# A nanobody against the helical face of a STAS domain

The nanobody covers a mostly helical surface of a STAS domain-containing protein from Pseudomonadota, where leucines, alanines and a tyrosine lie among charged side chains and a short stretch of loop.

Target sequence: MLVLPSKLTHDEAPACMRMLQQGLTGQADTSTVVDASALAQFDSSALAVLLECRRESSALGRGFAVKGLSPRLRELAALYGIAGLLPAAP

Starting nanobody: QVQLVESGGGLVQPGGSLRLSCAASGFTFSKYPMTWVRQAPGKGPEWIAVISSDGRTARTDSTKGRFTISRDNAKNTLYLQMTSLKPEDTALYYCAKDVWDLDSYRYRGPGTQVTVSS

Here is the predicted structure of the unmutated complex.
């Protein structure tokens, strides 16, 4: 399971994505789950990171889901028309 | 392909107003969410606001409601109305199409400079 930090704006996005990429290559899982429950401060960069993680998971033949996506971030995803690309984890 | 061209920037005094425009071509403008982003010297890009294809909006808290995003789908044009401008609003402002990956700003224009100074 990959974990997002509490702050993910444009300043944090490159480092966050690098960390998530390392986590993906270090695991032999059939499904990627990103835990967003700690994420409190964000902008559209958080969506960009999640979409890139989804894309990389797909390239590895893995499923993708997000745990703990806040209502505020899900609403932002809906405004961008991508909420369906970020399915909730059980 | 995708072309985005911003205009309306310039030098303005603190407290002033500007209306930025973004002319879009090379895609079906009305079907995509559009974004304003700014970048101050020596800083990374800062997301300002998004408008969905059906006109719903969200904006960054940092501008404290002074900036309003809008669109005219008949003219393929995106707008940013800026009021009560402050020196910290000095930046290159550009529009962008979608958010898709870390390079979401790849589909963006060259930007228009806004300078708020006495």
């Amino acid at each position: 399971m990959l974990v997002l930090p509490s702050k993910l704006t444009h300043d944090e996005a490159p480092a966050c994505m690098r960390m998530l990429q390392q986590g993906l290559t270090g695991q032999a899982d059939t499904s990627t789950v990103v835990d967003a429950s700690a994420l409190a401060q964000f902008d559209s960069s958080a969506l960009a990171v999640l979409l890139e993680c989804r894309r990389e998971s797909s390239a590895l033949g893995r499923g993708f889901a997000v745990k703990g996506l806040s209502p505020r971030l899900r609403e932002l995803a809906a405004l961008y028309g991508i909420a369906g690309l970020l399915p909730a984890a059980p | 392909q995708v072309q985005l061209v911003e205009s309306g920037g310039g030098l303005v005094q603190p407290g002033g107003s500007l209306r930025l425009s973004c002319a879009a071509s090379g895609f079906t403008f009305s079907k995509y969410p559009m974004t304003w982003v700014r970048q101050a010297p020596g800083k990374g890009p800062e997301w300002i606001a998004v408008i969905s294809s059906d006109g719903r909006t969200a904006r960054t808290d940092s501008t404290k409601g002074r900036f309003t995003i809008s669109r005219d789908n008949a003219k393929n044009t995106l707008y940013l109305q800026m009021t009560s401008l402050k020196p910290e609003d000095t930046a290159l402002y550009y529009c962008a199409k979608d958010v898709w990956d870390l390079d979401s700003y790849r589909y963006r224009g060259p930007g228009t400079q806004v300078t708020v100074s006495s």

Numbering runs sequentially along each chain and follows no antibody scheme. At the start, target Y80 is surrounded by binder P33, V50 and V99 and hydrogen bonds with binder T35 and W47. CDR2 covers target L79, while CDR3 reaches across to target M17, A48 and V49.

Structures and outcomes alike are computed, with a modelled interface score standing in for an assay. Each trial mutates the best design so far, the incumbent, and is judged against it.

## CDR3 beside the target's E52 and R55

Trial 1 makes D101K in CDR3, where the aspartate grazes target A48, E52 and R55. Predicted affinity increases sharply, and the variant becomes the incumbent. The lysine only brushes A48, so direct contacts do not explain the gain. A positive charge may suit the neighbourhood of E52 better than a negative one, although no salt bridge appears.

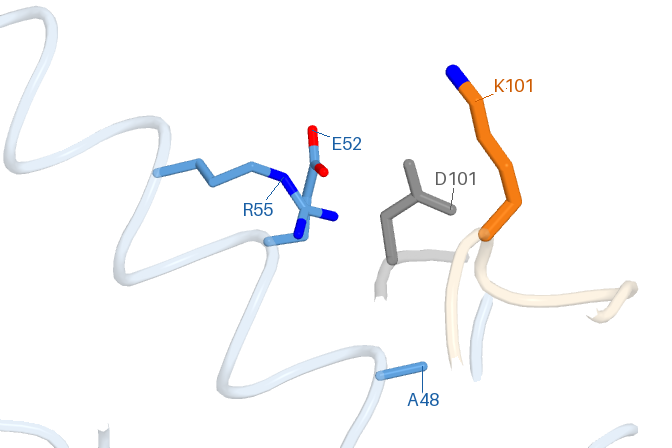
D101K beside target A48, E52 and R55, with the old side chain gray, the new one orange and target residues blue. These views use one predicted model apiece and draw its polar contacts as dashes; the discussion ignores those that don't recur across predictions.

Trial 2 tries K101L, replacing that lysine and its light touch on target A48. The variant underperforms badly in silico, and K101 stays. No reliable binding pose emerges. Since leucine also lacks the negative charge, the lysine probably contributes something of its own, perhaps its charge or its compatibility with solvent.

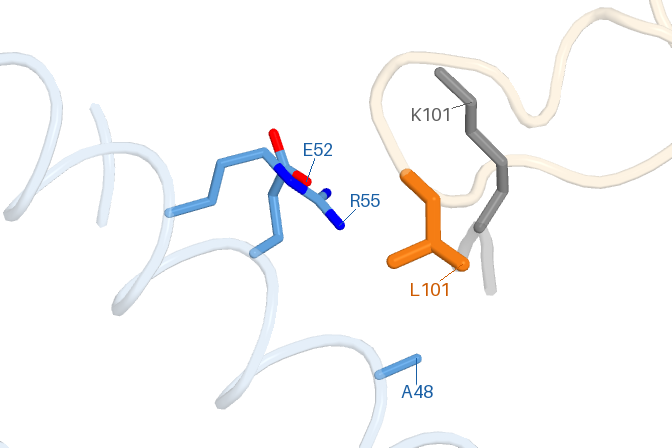
K101L with target A48, E52 and R55.

## The loops around target L79, Y80 and M17

Trial 3 combines K31N+P33V in CDR1. K31 has no consistent partner, whereas P33 rests on target Y80. The pair is predicted to destabilize the complex greatly, leaving the binder's placement uncertain. I suspect the proline, whose ring both touches Y80 and restrains the loop, but the mutations are not tested separately.

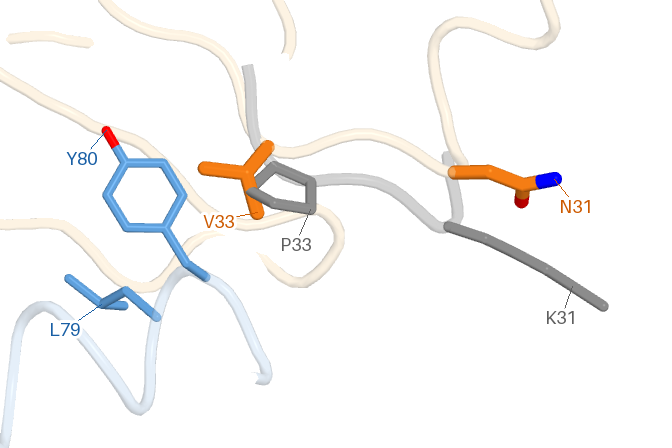
K31N+P33V with target L79 and Y80.

In trial 4, T35I+R56Q+D103R alters all three CDRs. T35 hydrogen bonds to target Y80, R56 lies against L79, and D103 skims H10. The result is far inferior by the score, with no dependable pose. Isoleucine cannot make the threonine's hydrogen bond, a plausible cost, though either charge change could also matter.

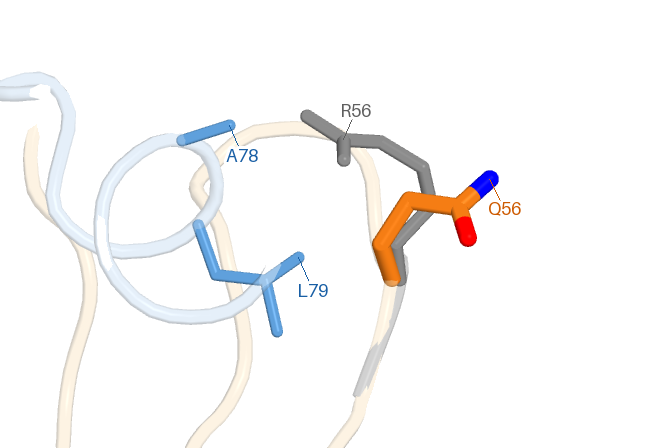
R56Q near target A78 and L79, with the variant laid onto the incumbent's pose.

Trial 5 pairs S52G+L102Y. S52 in CDR2 sits against target L79, and L102 in CDR3 against M17, A48 and V49. Predicted affinity is essentially unchanged, so the incumbent remains. Glycine keeps only a faint contact with L79, while tyrosine holds M17 and V49 and trades A48 for A13 and P14. Both sites may be tolerant, or a gain at one may cancel a loss at the other.

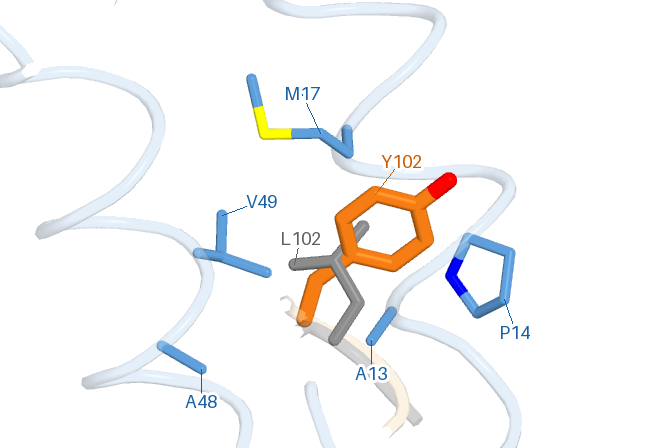
L102Y among target A13, P14, M17, A48 and V49.

Trial 6, P33E+T57L, changes the proline on target Y80 and a CDR2 threonine that just reaches L79. It is expected to hurt severely, and the model cannot place the binder with confidence. A carboxylate would be costly to bury against these largely nonpolar side chains. Proline replacement again accompanies a large loss, though again alongside another mutation.

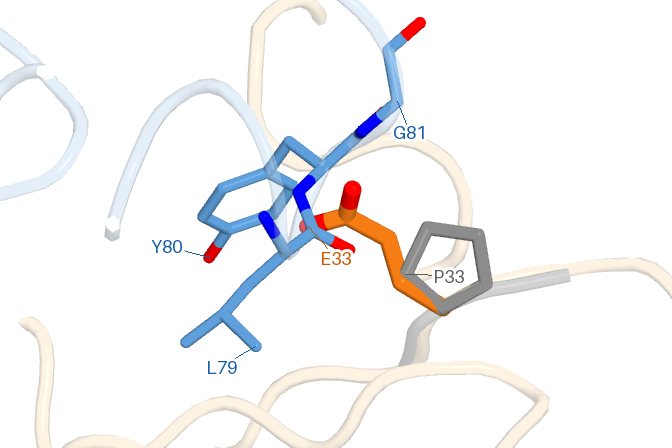
P33E near target L79, Y80 and G81, with the variant superposed on the incumbent's pose.

## CDR2 and CDR3 on either side of target Y80

Trial 7 introduces A58H+W100L. A58 in CDR2 lightly touches target L76 and L79. W100, whose backbone bonded to target R55 in the starting design, only grazes A48 in the incumbent. The variant outperforms it in silico, and both mutations are carried forward.

H58 hydrogen bonds to target R72 and presses on L76 and L79, while L100 settles among L47, L51, Y80 and I82. Leucine seems to fit a hydrophobic recess that the bulkier tryptophan does not enter. Both positions gain packing, so neither can claim the credit alone.

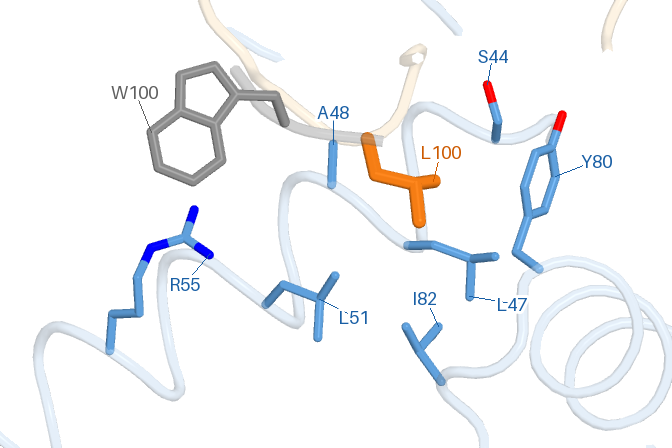
W100L with target S44, L47, A48, L51, R55, Y80 and I82.

Trial 8 makes R56I+Y105S, where R56 leans on target L79 and Y105 in CDR3 on H10. Predicted affinity decreases steeply, and no trustworthy pose remains. Serine cannot offer the histidine an aromatic face, and branched isoleucine may be a poor substitute for arginine's long, flexible chain. Either could account for the loss.

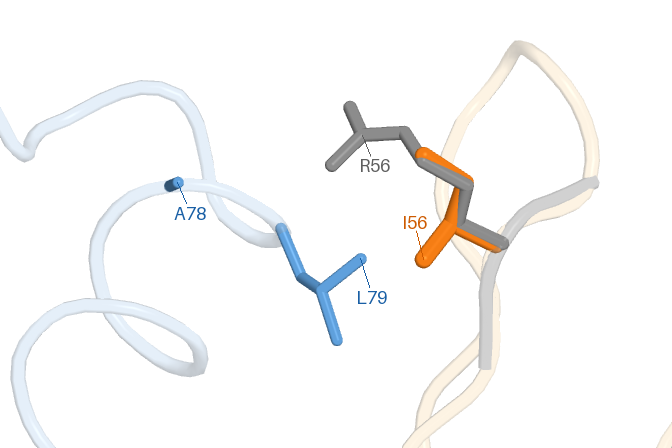
R56I beside target A78 and L79, with the variant placed in the incumbent's pose.

Trial 9 tests V99Y+L102G in CDR3. V99 contacts target Y80, and L102 now spans M17, A48, V49 and E52. This variant is far inferior by the score and has no well-defined binding mode. Glycine removes the side chain covering that patch and probably loosens the loop, while tyrosine may crowd the space beside Y80.

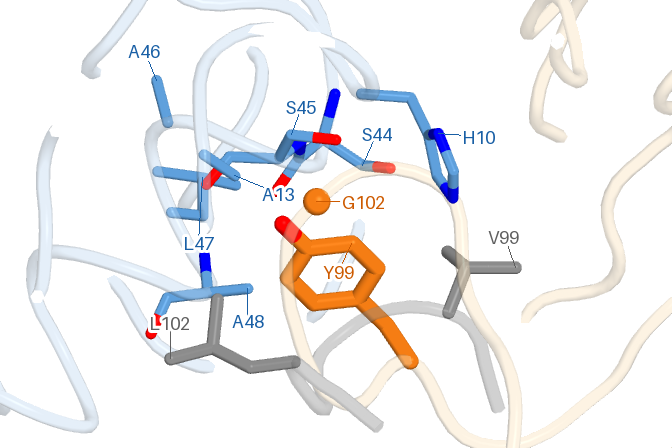
V99Y+L102G overlaid on the incumbent's pose, with target H10, A13 and S44 through A48.

Trial 10 changes the same valine on target Y80 by itself, as V99L. The mutation is predicted to destabilize the complex strongly. Leucine still touches Y80, but binder Y105 loses its contact with target H10. My reading is that extra hydrophobic bulk here shifts CDR3, with the cost appearing further along the loop.

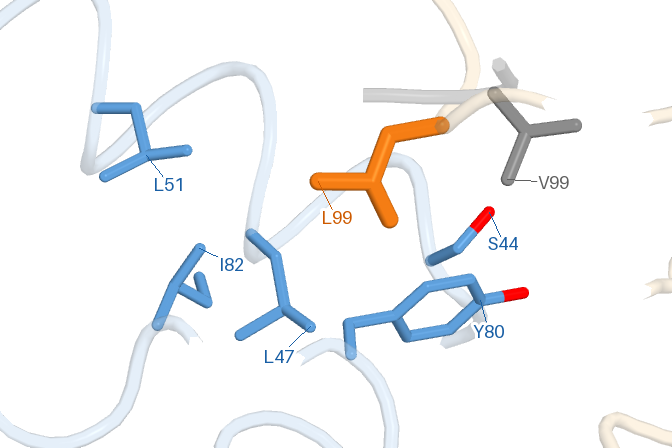
V99L with target S44, L47, L51, Y80 and I82.

Trial 11 is H58Y, at the histidine that bonds to target R72 and covers L76 and L79. It underperforms by a wide margin in silico. Tyrosine keeps a hydrogen bond to R72 and lies along R72, E75 and L76, but contacts change elsewhere. Binder W47 loses its hydrogen bond to Y80, R56 leaves L79, and V99 leaves Y80, while binder D98 gains bonds to target S44 and Y80. Accommodating the longer side chain may disturb the centre of the interface.

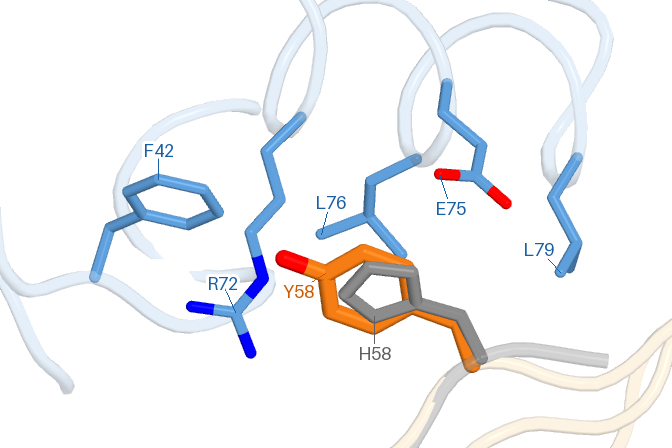
H58Y with target F42, R72, E75, L76 and L79.

Trial 12 brings together S52G+H58F+V99D. S52 meets target L79, H58 engages R72, L76 and L79, and V99 rests on Y80. The combination is superior by the score and becomes the incumbent.

F58 lies against target F42, R72, E75 and L76, and the backbone of binder R59 now bonds to R72. G52 scarcely reaches L79, and D99 has no steady partner. Target S44 gains packing from binder W47 and a hydrogen bond from D98, although W47 loses its bond to Y80. Phenylalanine may supply aromatic packing without having to house tyrosine's hydroxyl, but the accompanying mutations could equally explain the contrast with trial 11.

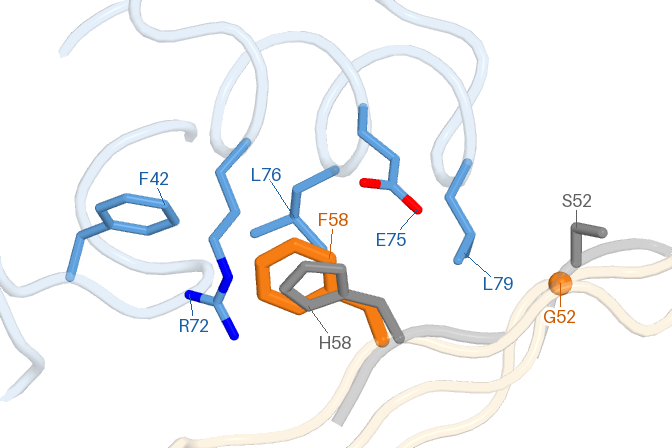
H58F and S52G with target F42, R72, E75, L76 and L79.

Trial 13 makes V50M+R56K+L100Y. V50 contacts target L79 and Y80, R56 contacts L79, and L100 sits among L47, L51 and Y80. Together the mutations are expected to hurt greatly, and the complex cannot be modelled convincingly. Overfilling around Y80 is a likely cause, since positions 50 and 100 both grow, and it would fit the scant packing of tryptophan at 100.

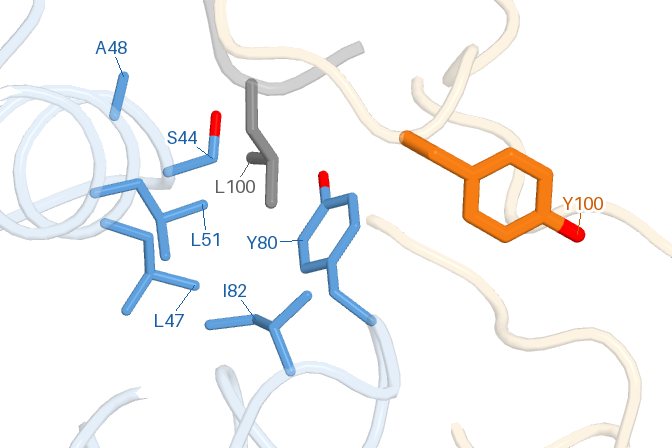
L100Y laid onto the incumbent's pose, with target S44, L47, A48, L51, Y80 and I82.

## The flanks at target H10, R72 and L79

Trial 14 applies P33G+R56N+Y105W. P33 now covers target L79 and Y80, R56 lies on L79, and Y105 on H10. Predicted affinity decreases sharply. The binder adopts a different pose, in which G33 has no stable contact and N56 bonds to target D11. W105 moves onto F42, D43, S44, L47 and L76, with a backbone hydrogen bond to Y80. These contacts belong to a poorer arrangement, perhaps reached because losing the proline weakens the original one.

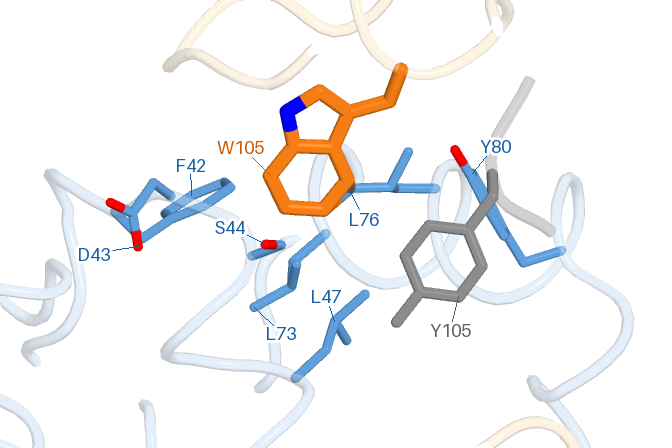
Y105W with target F42, D43, S44, L47, L73, L76 and Y80, with the incumbent laid onto the variant's pose.

Trial 15 makes R59K in CDR2, where the arginine's backbone bonds to target R72. The two designs are about level by the score, and R59 is kept. Lysine makes the same bond, as one would expect of a main-chain interaction.

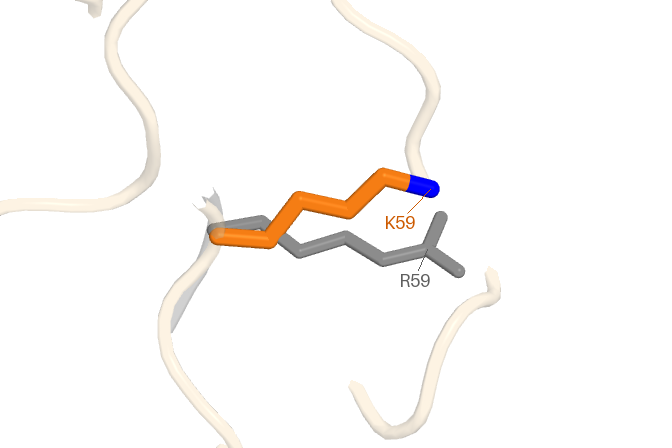
R59K, with no target residue near enough to be drawn.

Trial 16 combines R56Q+Y105W, changing residues that rest on target L79 and H10 respectively. The variant underperforms in silico. Both contacts survive and the tryptophan also reaches target D43, but binder T35 loses its hydrogen bond to Y80 and W47 comes away from S44. The larger ring may nudge the binder off these central contacts, though the glutamine could contribute.

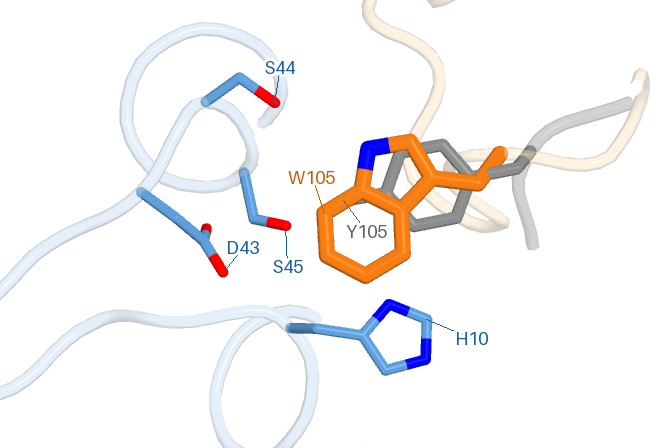
Y105W with target H10, D43, S44 and S45.

## The whole interface

The best design is the variant from trial 12, which differs from the start by S52G+A58F+V99D+W100L+D101K. It far outperforms the start in silico, and its interface is predicted with confidence.

Final nanobody: QVQLVESGGGLVQPGGSLRLSCAASGFTFSKYPMTWVRQAPGKGPEWIAVIGSDGRTFRTDSTKGRFTISRDNAKNTLYLQMTSLKPEDTALYYCAKDDLKLDSYRYRGPGTQVTVSS

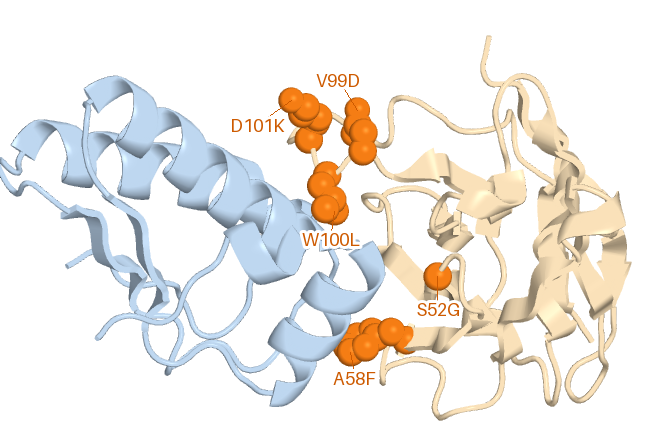
The final complex, with the target pale blue, the binder pale orange and side chains that differ from the start as orange spheres.

The predictions favor a binder that encloses target L79 and Y80. Binder P33 and V50 supply compact nonpolar packing, T35 and D98 hydrogen bond to the tyrosine, and R56 lies along the leucine. Framework W47 covers target D43, S44 and L76.

On the CDR2 side, the favored design places a phenyl ring at 58 against target F42 and L76, and holds R72 through the backbone of 59 and a salt bridge from framework D61. In CDR3 it has leucine at 100 for target L47 and L51, a sizeable hydrophobic residue at 102 for M17 and V49, and tyrosine at 105 for H10. Lysine at 101 is the only gain isolated by a single mutation, despite its minimal contact.

The predictions argue directly against aspartate or leucine at binder position 101, leucine at 99 and tyrosine at 58. With less certainty, because the mutations come in groups, they discourage replacing P33, T35, R56 or Y105, enlarging 50 or 100, and stripping the side chain from 102. Extra contacts at the edge are not expected to help if they disturb the arrangement around target Y80.